The target was a plasmid stabilization system protein from Planctomycetota.

Target sequence: MTYRVVVTGPAKHDIRSNLRWWAENRSAEEANRWFLGIEHEIASLQTMPLRHSLAEEAGLMVVEIRQMPFGLGRRPSHRVLYAVKDDEVIVYRVRAIRQSALSLEELQG

Starting nanobody (VHH), numbered sequentially: QVQLQESGGGLVEAGGSLRLSCLGSGLVSSIDIMGWFRQAPGKEREFVASIFTDDGFTNYADSVKGRFTISRDNAKNTVYLQMSSLKPEDTAVYYCAGDIDFRYSVWGQGTQVTVSS

Modelled complex:
């Protein structure tokens, strides 16, 4: 089954903020690799989106919140918070792995 | 539906300048980031520069910093790449790309830049 992937406004903002951070603190080349990589992995949620484990935030909404880790190389740096509802995958936020769990308000933006 | 079309490529001597243009048409408001990439024969496509459409934040590959400037003209839906101090190693096909829904999914056909020594 192929799902429609929907990226929320807060998630888009998170992605752009992270891209800026990489460009300012690492390099433009790493920033671009991160951006292209996370776009690819988010798009991969079109298929088998239930393969990733539940996030700590999973109890905050009726739908289960899952997390997809992502990073350059072997160590993930970020996690993508999403839910599967009907035929959609809804990406709520993109967070650094070491940031604390979100409140319901923060998850929804 | 968004379309991008590059122009401004050509032959230029080393040390010279050239300005590339990328004209957007269709639903251009859906583009969050505009980027320039380049590909030399037999090599992988590499990132050159990008600009955020909302606040104008820019990024440059190290190989072009200080020599290339990306800019945007909102009124014309056009993004520019001003290239100066050109080197033979800048010779490539230059592609304009637009990020829709966090993917560089819209690409122009490319414009050839040739820098002679």
């Amino acid at each position: 089954m192929t799902y429609r992937v929907v990226v929320t406004g807060p998630a888009k903002h998170d992605i752009r903020s992270n891209l800026r951070w990489w460009a300012e603190n690492r390099s433009a080349e790493e920033a671009n690799r991160w951006f292209l990589g996370i776009e690819h992995e988010i798009a991969s949620l079109q298929t088998m989106p239930l393969r990733h484990s539940l996030a700590e935030e999973a109890g905050l909404m009726v739908v289960e919140i899952r997390q997809m880790p992502f990073g350059l190389g072997r160590r993930p740096s970020h996690r993508v918070l999403y839910a599967v509802k009907d035929d959609e995958v809804i990406v709520y936020r993109v967070r650094a792995i070491r940031q604390s769990a979100l409140s319901l308000e923060e998850l929804q933006g | 539906q968004v379309q991008l079309q590059e122009s401004g490529g050509g032959l230029v001597e080393a040390g010279g300048s050239l300005r590339l243009s990328c004209l957007g048409s269709g639903l251009v408001s859906s583009i969050d980031i505009m980027g320039w990439f380049r590909q030399a024969p037999g090599k992988e496509r590499e990132f050159v520069a990008s600009i955020f459409t909302d606040d104008g934040f820019t990024n440059y590959a190290d190989s072009v910093k200080g020599r290339f400037t990306i800019s945007r003209d909102n009124a014309k839906n056009t993004v520019y790449l001003q290239m100066s101090s050109l080197k033979p190693e800048d010779t490539a096909v230059y592609y304009c790309a637009g990020d829709i829904d966090f993917r560089y999914s819209v690409w122009g056909q490319g414009t050839q830049v040739t820098v002679s020594s």

Every structure and binding effect described here was computed, not measured.

## Trial 1: Y104->K

Incorporating Y104->K was predicted to boost affinity by a large margin. In the binder's CDR3, Y104 had rested against target F35 and L36 and made a backbone hydrogen bond to E39. Lysine kept only the hydrogen bond, and the neighbouring F102 and R103 stopped packing against E39. Elsewhere, binder D32 gained packing and a salt bridge with target K12, and binder D54 settled against R16.

A positive charge near the acidic E39 may have helped, although no salt bridge appeared there, and the local contacts did not explain so large a gain. This variant became the parent.

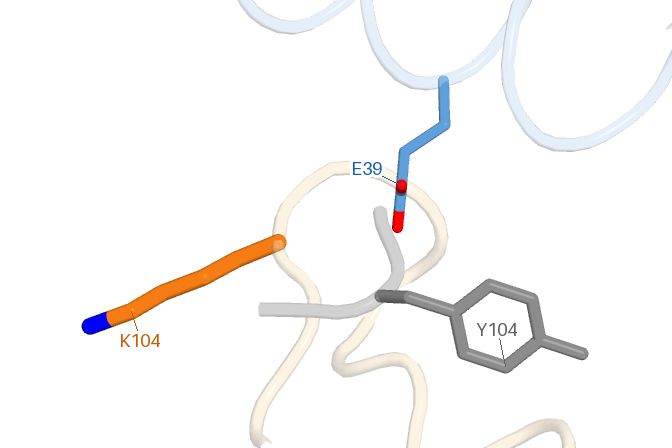
Y104->K beside target E39, with the old binder laid onto the new pose (old side chain gray, new one orange, target residues blue). These views use one predicted model apiece and draw its polar contacts as dashes; some don't hold up in repeat predictions, and the text doesn't count them.

## Trial 2: N59->Q

The N59->Q variant was modelled to bind about as well as the parent. N59, in CDR2, had touched target A28 and hydrogen-bonded to its backbone. The longer glutamine gave up that bond but reached A23 as well as A28. Either the bond mattered little or the extra packing made up for it. The parent kept N59.

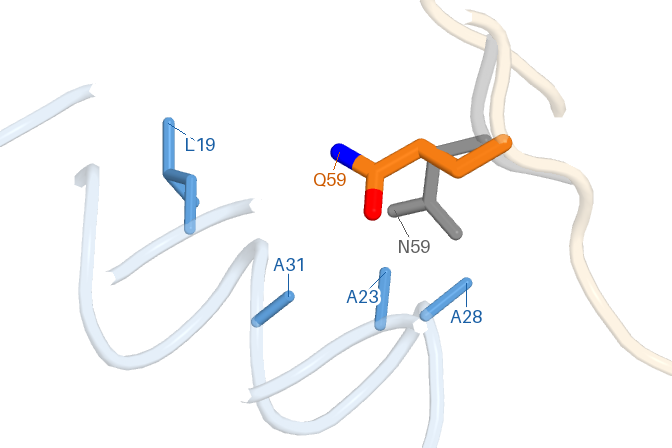
N59->Q with target L19, A23, A28 and A31.

## Trial 3: F52->W

Computed against the parent, F52->W was strongly negative for binding. The CDR2 phenylalanine had lain against target R16 and L19, and with tryptophan the complex could not be modelled with confidence. A flat ring suits a leucine and the hydrocarbon stem of an arginine, but the larger indole may have been too much for the space. The edit was dropped.

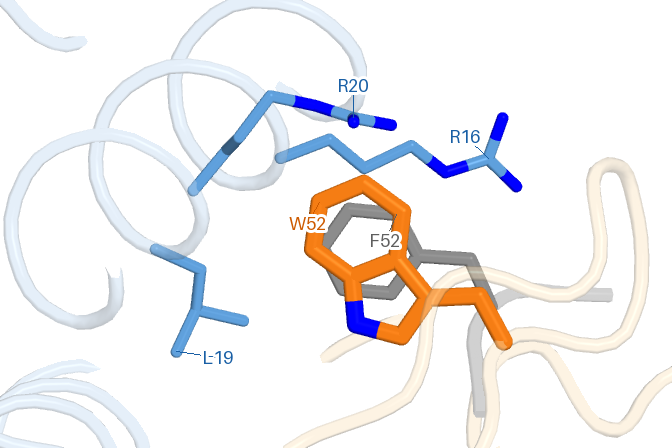
F52->W with target R16, L19 and R20.

## Trial 4: D55->S

With D55->S, the binder's predicted affinity fell sharply. D55, also in CDR2, had formed a salt bridge with target R20, and the serine variant had no reliable placement on the target. Serine can hydrogen-bond, but it is shorter and uncharged, so the loss of the charge pair was the likely cause. D55 stayed.

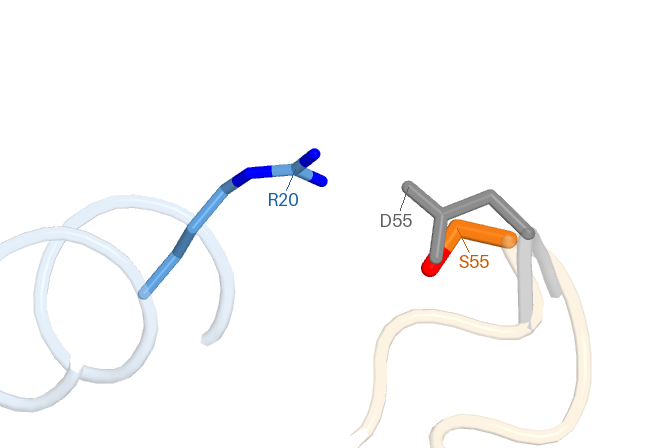
D55->S near target R20, with the variant laid onto the parent's pose.

## Trial 5: N59->D

Swapped into the parent, N59->D severely impaired modelled binding. The contacts between N59 and target A28 gave way to an uncertain binding mode. Aspartate is almost the same shape as asparagine, but it is charged and normally cannot donate a hydrogen bond.

Since glutamine had lost the bond to A28 at no overall cost, the more plausible problem was a negative charge pressed against a nonpolar, alanine-rich surface. The parent was unchanged.

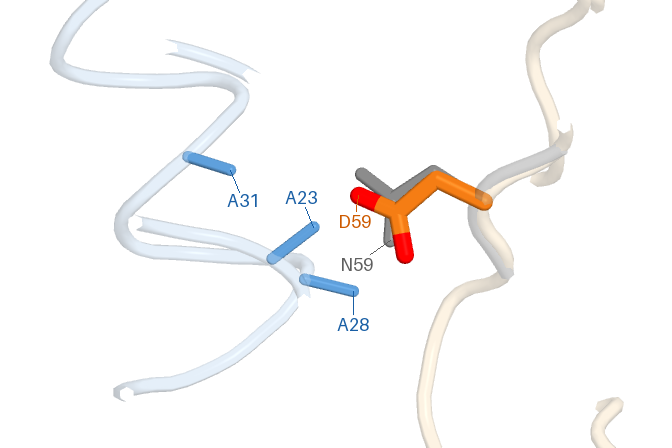
N59->D near target A23, A28 and A31, with the variant laid onto the parent's pose.

## Trial 6: D99->L

The D99->L variant's engagement with the target faded badly in the prediction. D99, in CDR3, had packed against target F35 while sitting close to the like charge of E39. On paper, leucine removes that repulsion and offers the ring a greasier partner, yet no convincing complex emerged.

The contacts did not account for this. The position may need a small polar side chain, perhaps to support the loop's shape. The edit was not kept.

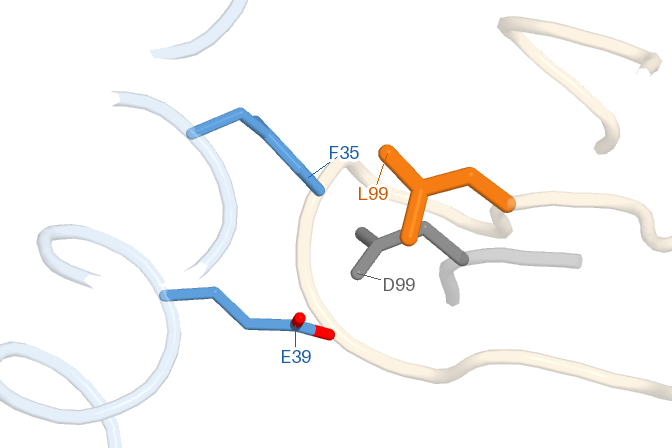
D99->L with target F35 and E39.

## Trial 7: D99->N

Incorporating D99->N was predicted to leave affinity about where it was. Asparagine kept the contact with target F35 and replaced the like-charge pairing with a hydrogen bond to E39. Binder S105 also picked up a backbone hydrogen bond to E39.

The tidier chemistry brought no clear benefit, so the repulsion had probably cost little. Taken with the leucine result, this suggested that size and polarity mattered more here than charge. The parent retained D99.

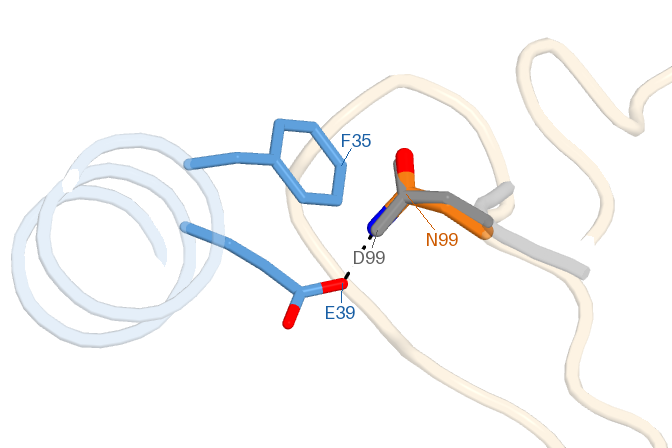
D99->N with target F35 and E39.

## Trial 8: D32->Q

The D32->Q variant was a better predicted binder than the parent. In CDR1, D32 had packed against target K12 and formed salt bridges with both K12 and R16. Glutamine made just a hydrogen bond to R16. In CDR3, R103 lost its hydrogen bond to the backbone of target V5, and K104 lost its backbone hydrogen bond to E39.

These contact changes did not explain the improvement. One possibility is that K12 and R16, already paired with binder D101 and D54, had little use for another acid, and a neutral amide was cheaper to remove from water. Q32 was carried forward in the new parent.

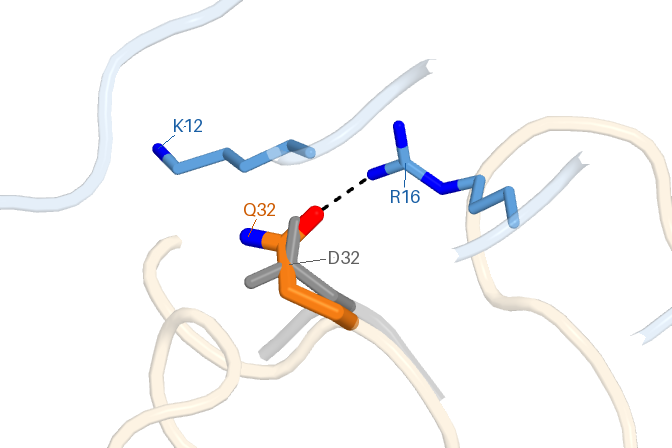
D32->Q with target K12 and R16.

## Trial 9: F57->G

Computed against the parent, F57->G came out heavily negative for binding. This CDR2 ring had covered target R20, A23 and E24 along a helix, and without it the binder could not be placed with confidence. Glycine removes the whole packing surface and also loosens the backbone, either of which could have done the damage. F57 was retained.

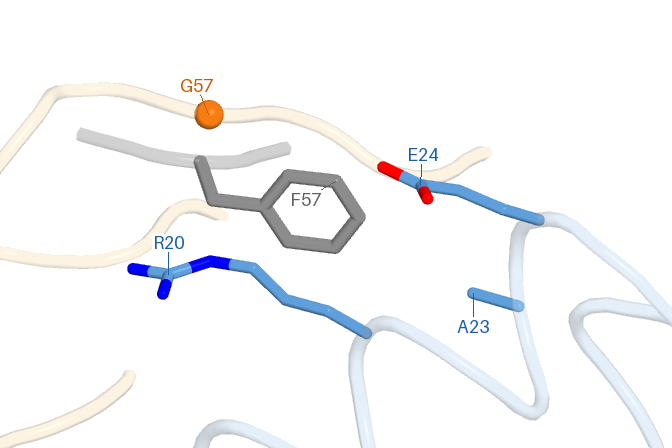
F57->G with target R20, A23 and E24.

## Trial 10: F52->W

When F52->W was made in the parent that now carried Q32, predicted affinity fell steeply. This time there was a complex to inspect. Tryptophan kept the phenylalanine's contacts with target R16 and L19 and extended to R20, while binder framework residue F47 gained a contact with A28.

Touching more of the target was therefore not the same as fitting it better. The contacts gave no obvious cause, but poor results in two backgrounds pointed to a site better sized for phenylalanine. The edit was discarded.

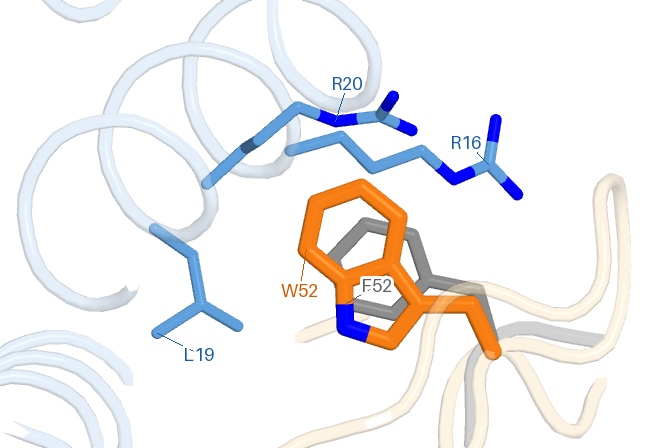
F52->W in the Q32 background, with target R16, L19 and R20.

## Trial 11: S105->M

Swapped into the parent, S105->M boosted modelled binding. The CDR3 serine had offered only a hydrogen bond to target E39. Methionine packed against F35, L36 and E39 and bonded to E39 through a backbone interaction, and binder K104 regained its own backbone hydrogen bond to that residue.

F35 and L36 form the hydrophobic patch that Y104 had touched in the starting design. A flexible, nonpolar side chain suits such a surface, and covering it from the adjacent position probably supplied the gain. This variant became the parent.

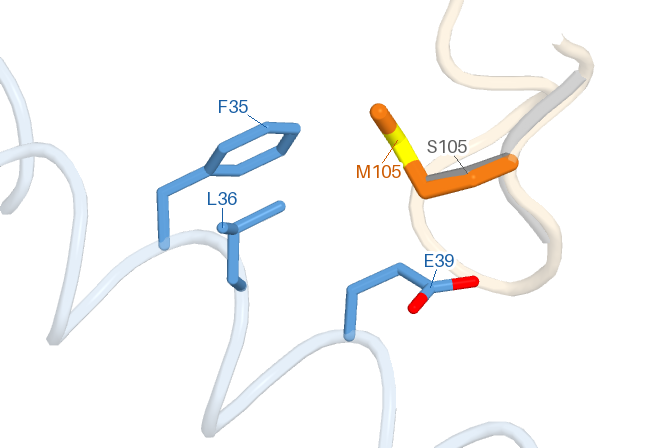
S105->M with target F35, L36 and E39.

## Trial 12: R103->Y

The R103->Y variant's engagement with the target was predicted to remain roughly steady. Arginine and tyrosine both rested on V5, in a target strand, and binder Q32 gained a contact with K12. Both side chains offer a sizeable packing surface, so this CDR3 position seemed not to depend on a positive charge. The parent kept R103.

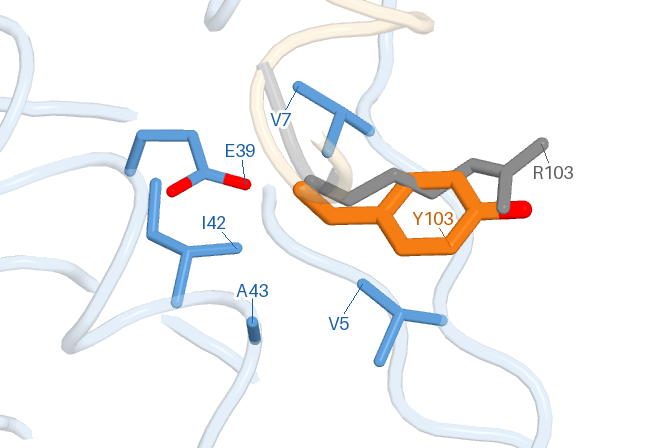
R103->Y with target V5, V7, E39, I42 and A43.

## Trial 13: D101->M

Incorporating D101->M was predicted to reduce affinity drastically. D101, in CDR3, had both packed against target K12 and formed a salt bridge with it. The methionine variant yielded no trustworthy complex. Methionine could in principle lie along the lysine's stem, but it has nothing to offer the charged tip, which probably mattered more. The edit was rejected.

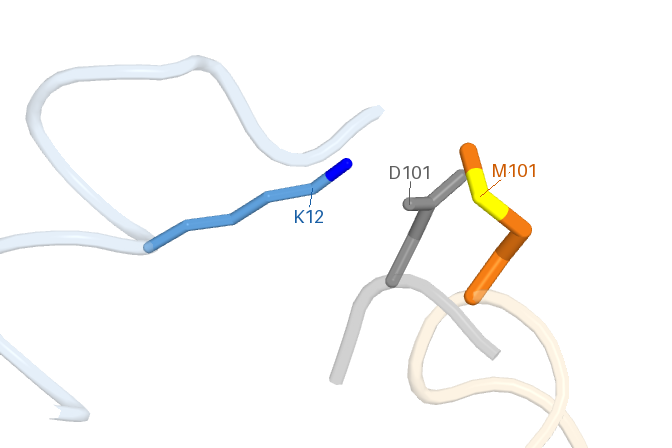
D101->M with target K12.

## Trial 14: D101->T

The D101->T variant was a far worse predicted binder than the parent. In place of the salt bridge to target K12, there was no dependable binding mode. Threonine is polar and close to aspartate in size, so this result argued against bulk or greasiness as the whole explanation for methionine. The missing negative charge was common to both. D101 stayed.

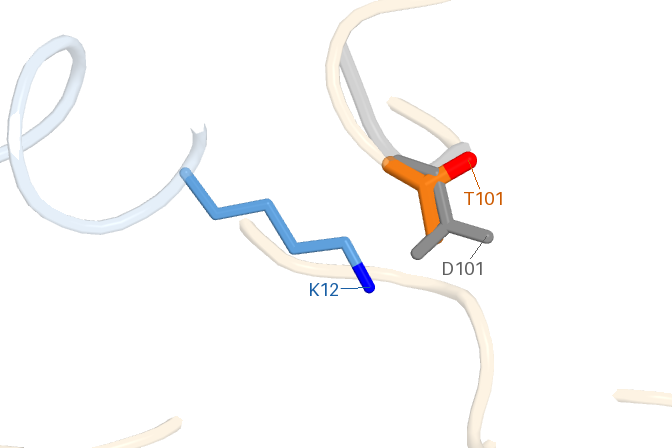
D101->T near target K12, with the variant laid onto the parent's pose.

## Trial 15: D54->K

Computed against the parent, D54->K was markedly negative for binding. D54, in CDR2, had packed against target R16 and formed a salt bridge with it, whereas the lysine variant's position on the target was unresolved. Reversing the charge presumably turned attraction into repulsion beside an already basic helix. The edit could not separate that penalty from the loss of the salt bridge itself, and it was not carried forward.

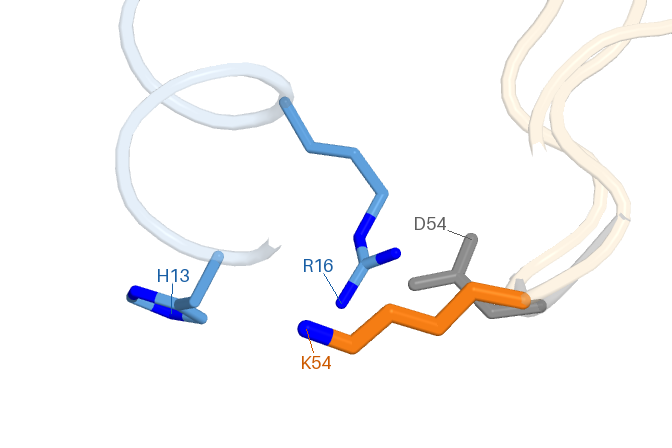
D54->K near target H13 and R16, with the variant laid onto the parent's pose.

## Trial 16: D101->Y

With D101->Y, modelled affinity for the target dropped a long way. The aspartate's pairing with target K12 was gone, and no credible complex took its place. An aromatic ring can interact favorably with a lysine's charge, but it apparently could not substitute here. Nonpolar, small polar and aromatic replacements had all fared poorly, which was most simply explained by a need for the carboxylate. The parent was left as it was.

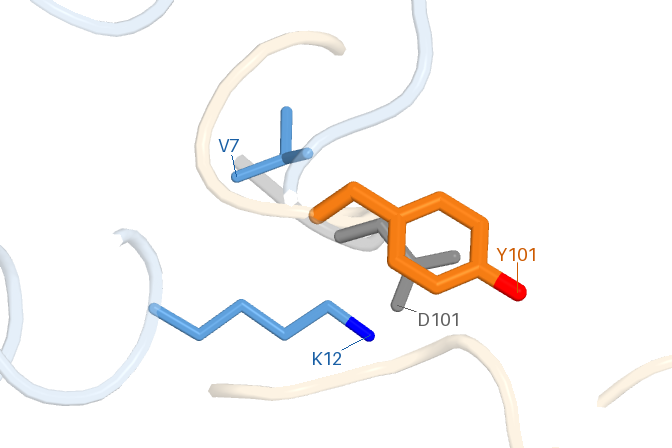
D101->Y near target V7 and K12, with the variant laid onto the parent's pose.

## The final design and what the predictions favored

The best design came from trial 11 and carried Y104->K, D32->Q and S105->M. It was predicted to bind far better than the starting nanobody, although confidence in its modelled interface was only moderate.

Final sequence: QVQLQESGGGLVEAGGSLRLSCLGSGLVSSIQIMGWFRQAPGKEREFVASIFTDDGFTNYADSVKGRFTISRDNAKNTVYLQMSSLKPEDTAVYYCAGDIDFRKMVWGQGTQVTVSS

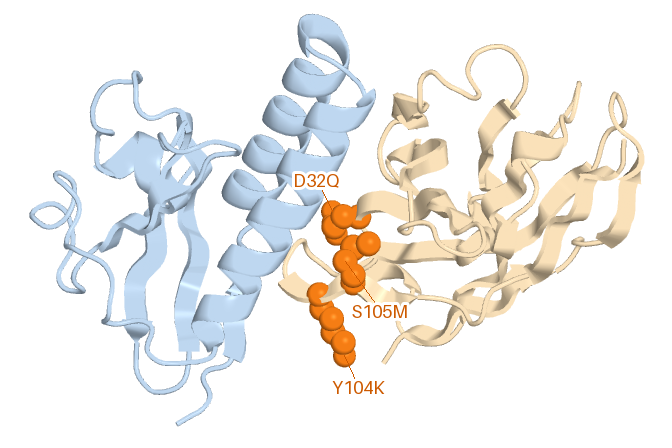
The whole final complex, with the target pale blue, the binder pale orange and the side chains that differ from the start as orange spheres.

The predictions favored one acidic partner for each of three basic target residues: binder D101 for K12, D54 for R16 and D55 for R20. A further acid was unnecessary at binder position 32, where neutral glutamine did better. Alongside these charge pairs, they favored phenylalanine at 52, against target R16 and L19, and at 57, across R20, A23 and E24.

Around target F35, L36 and E39, they favored methionine at binder position 105, lysine over tyrosine at 104, and a small polar residue, aspartate or asparagine, at 99. Binder I33 and F102 also covered F35, and framework F37 and F47 lay against N32, but none of these was varied. There was some freedom at 59, which took either neutral amide, and at 103, which took arginine or tyrosine.

The changes to avoid, by these predictions, were removing or reversing any of the three paired acids, enlarging F52, stripping the ring from 57, adding a negative charge at 59 and putting leucine at 99.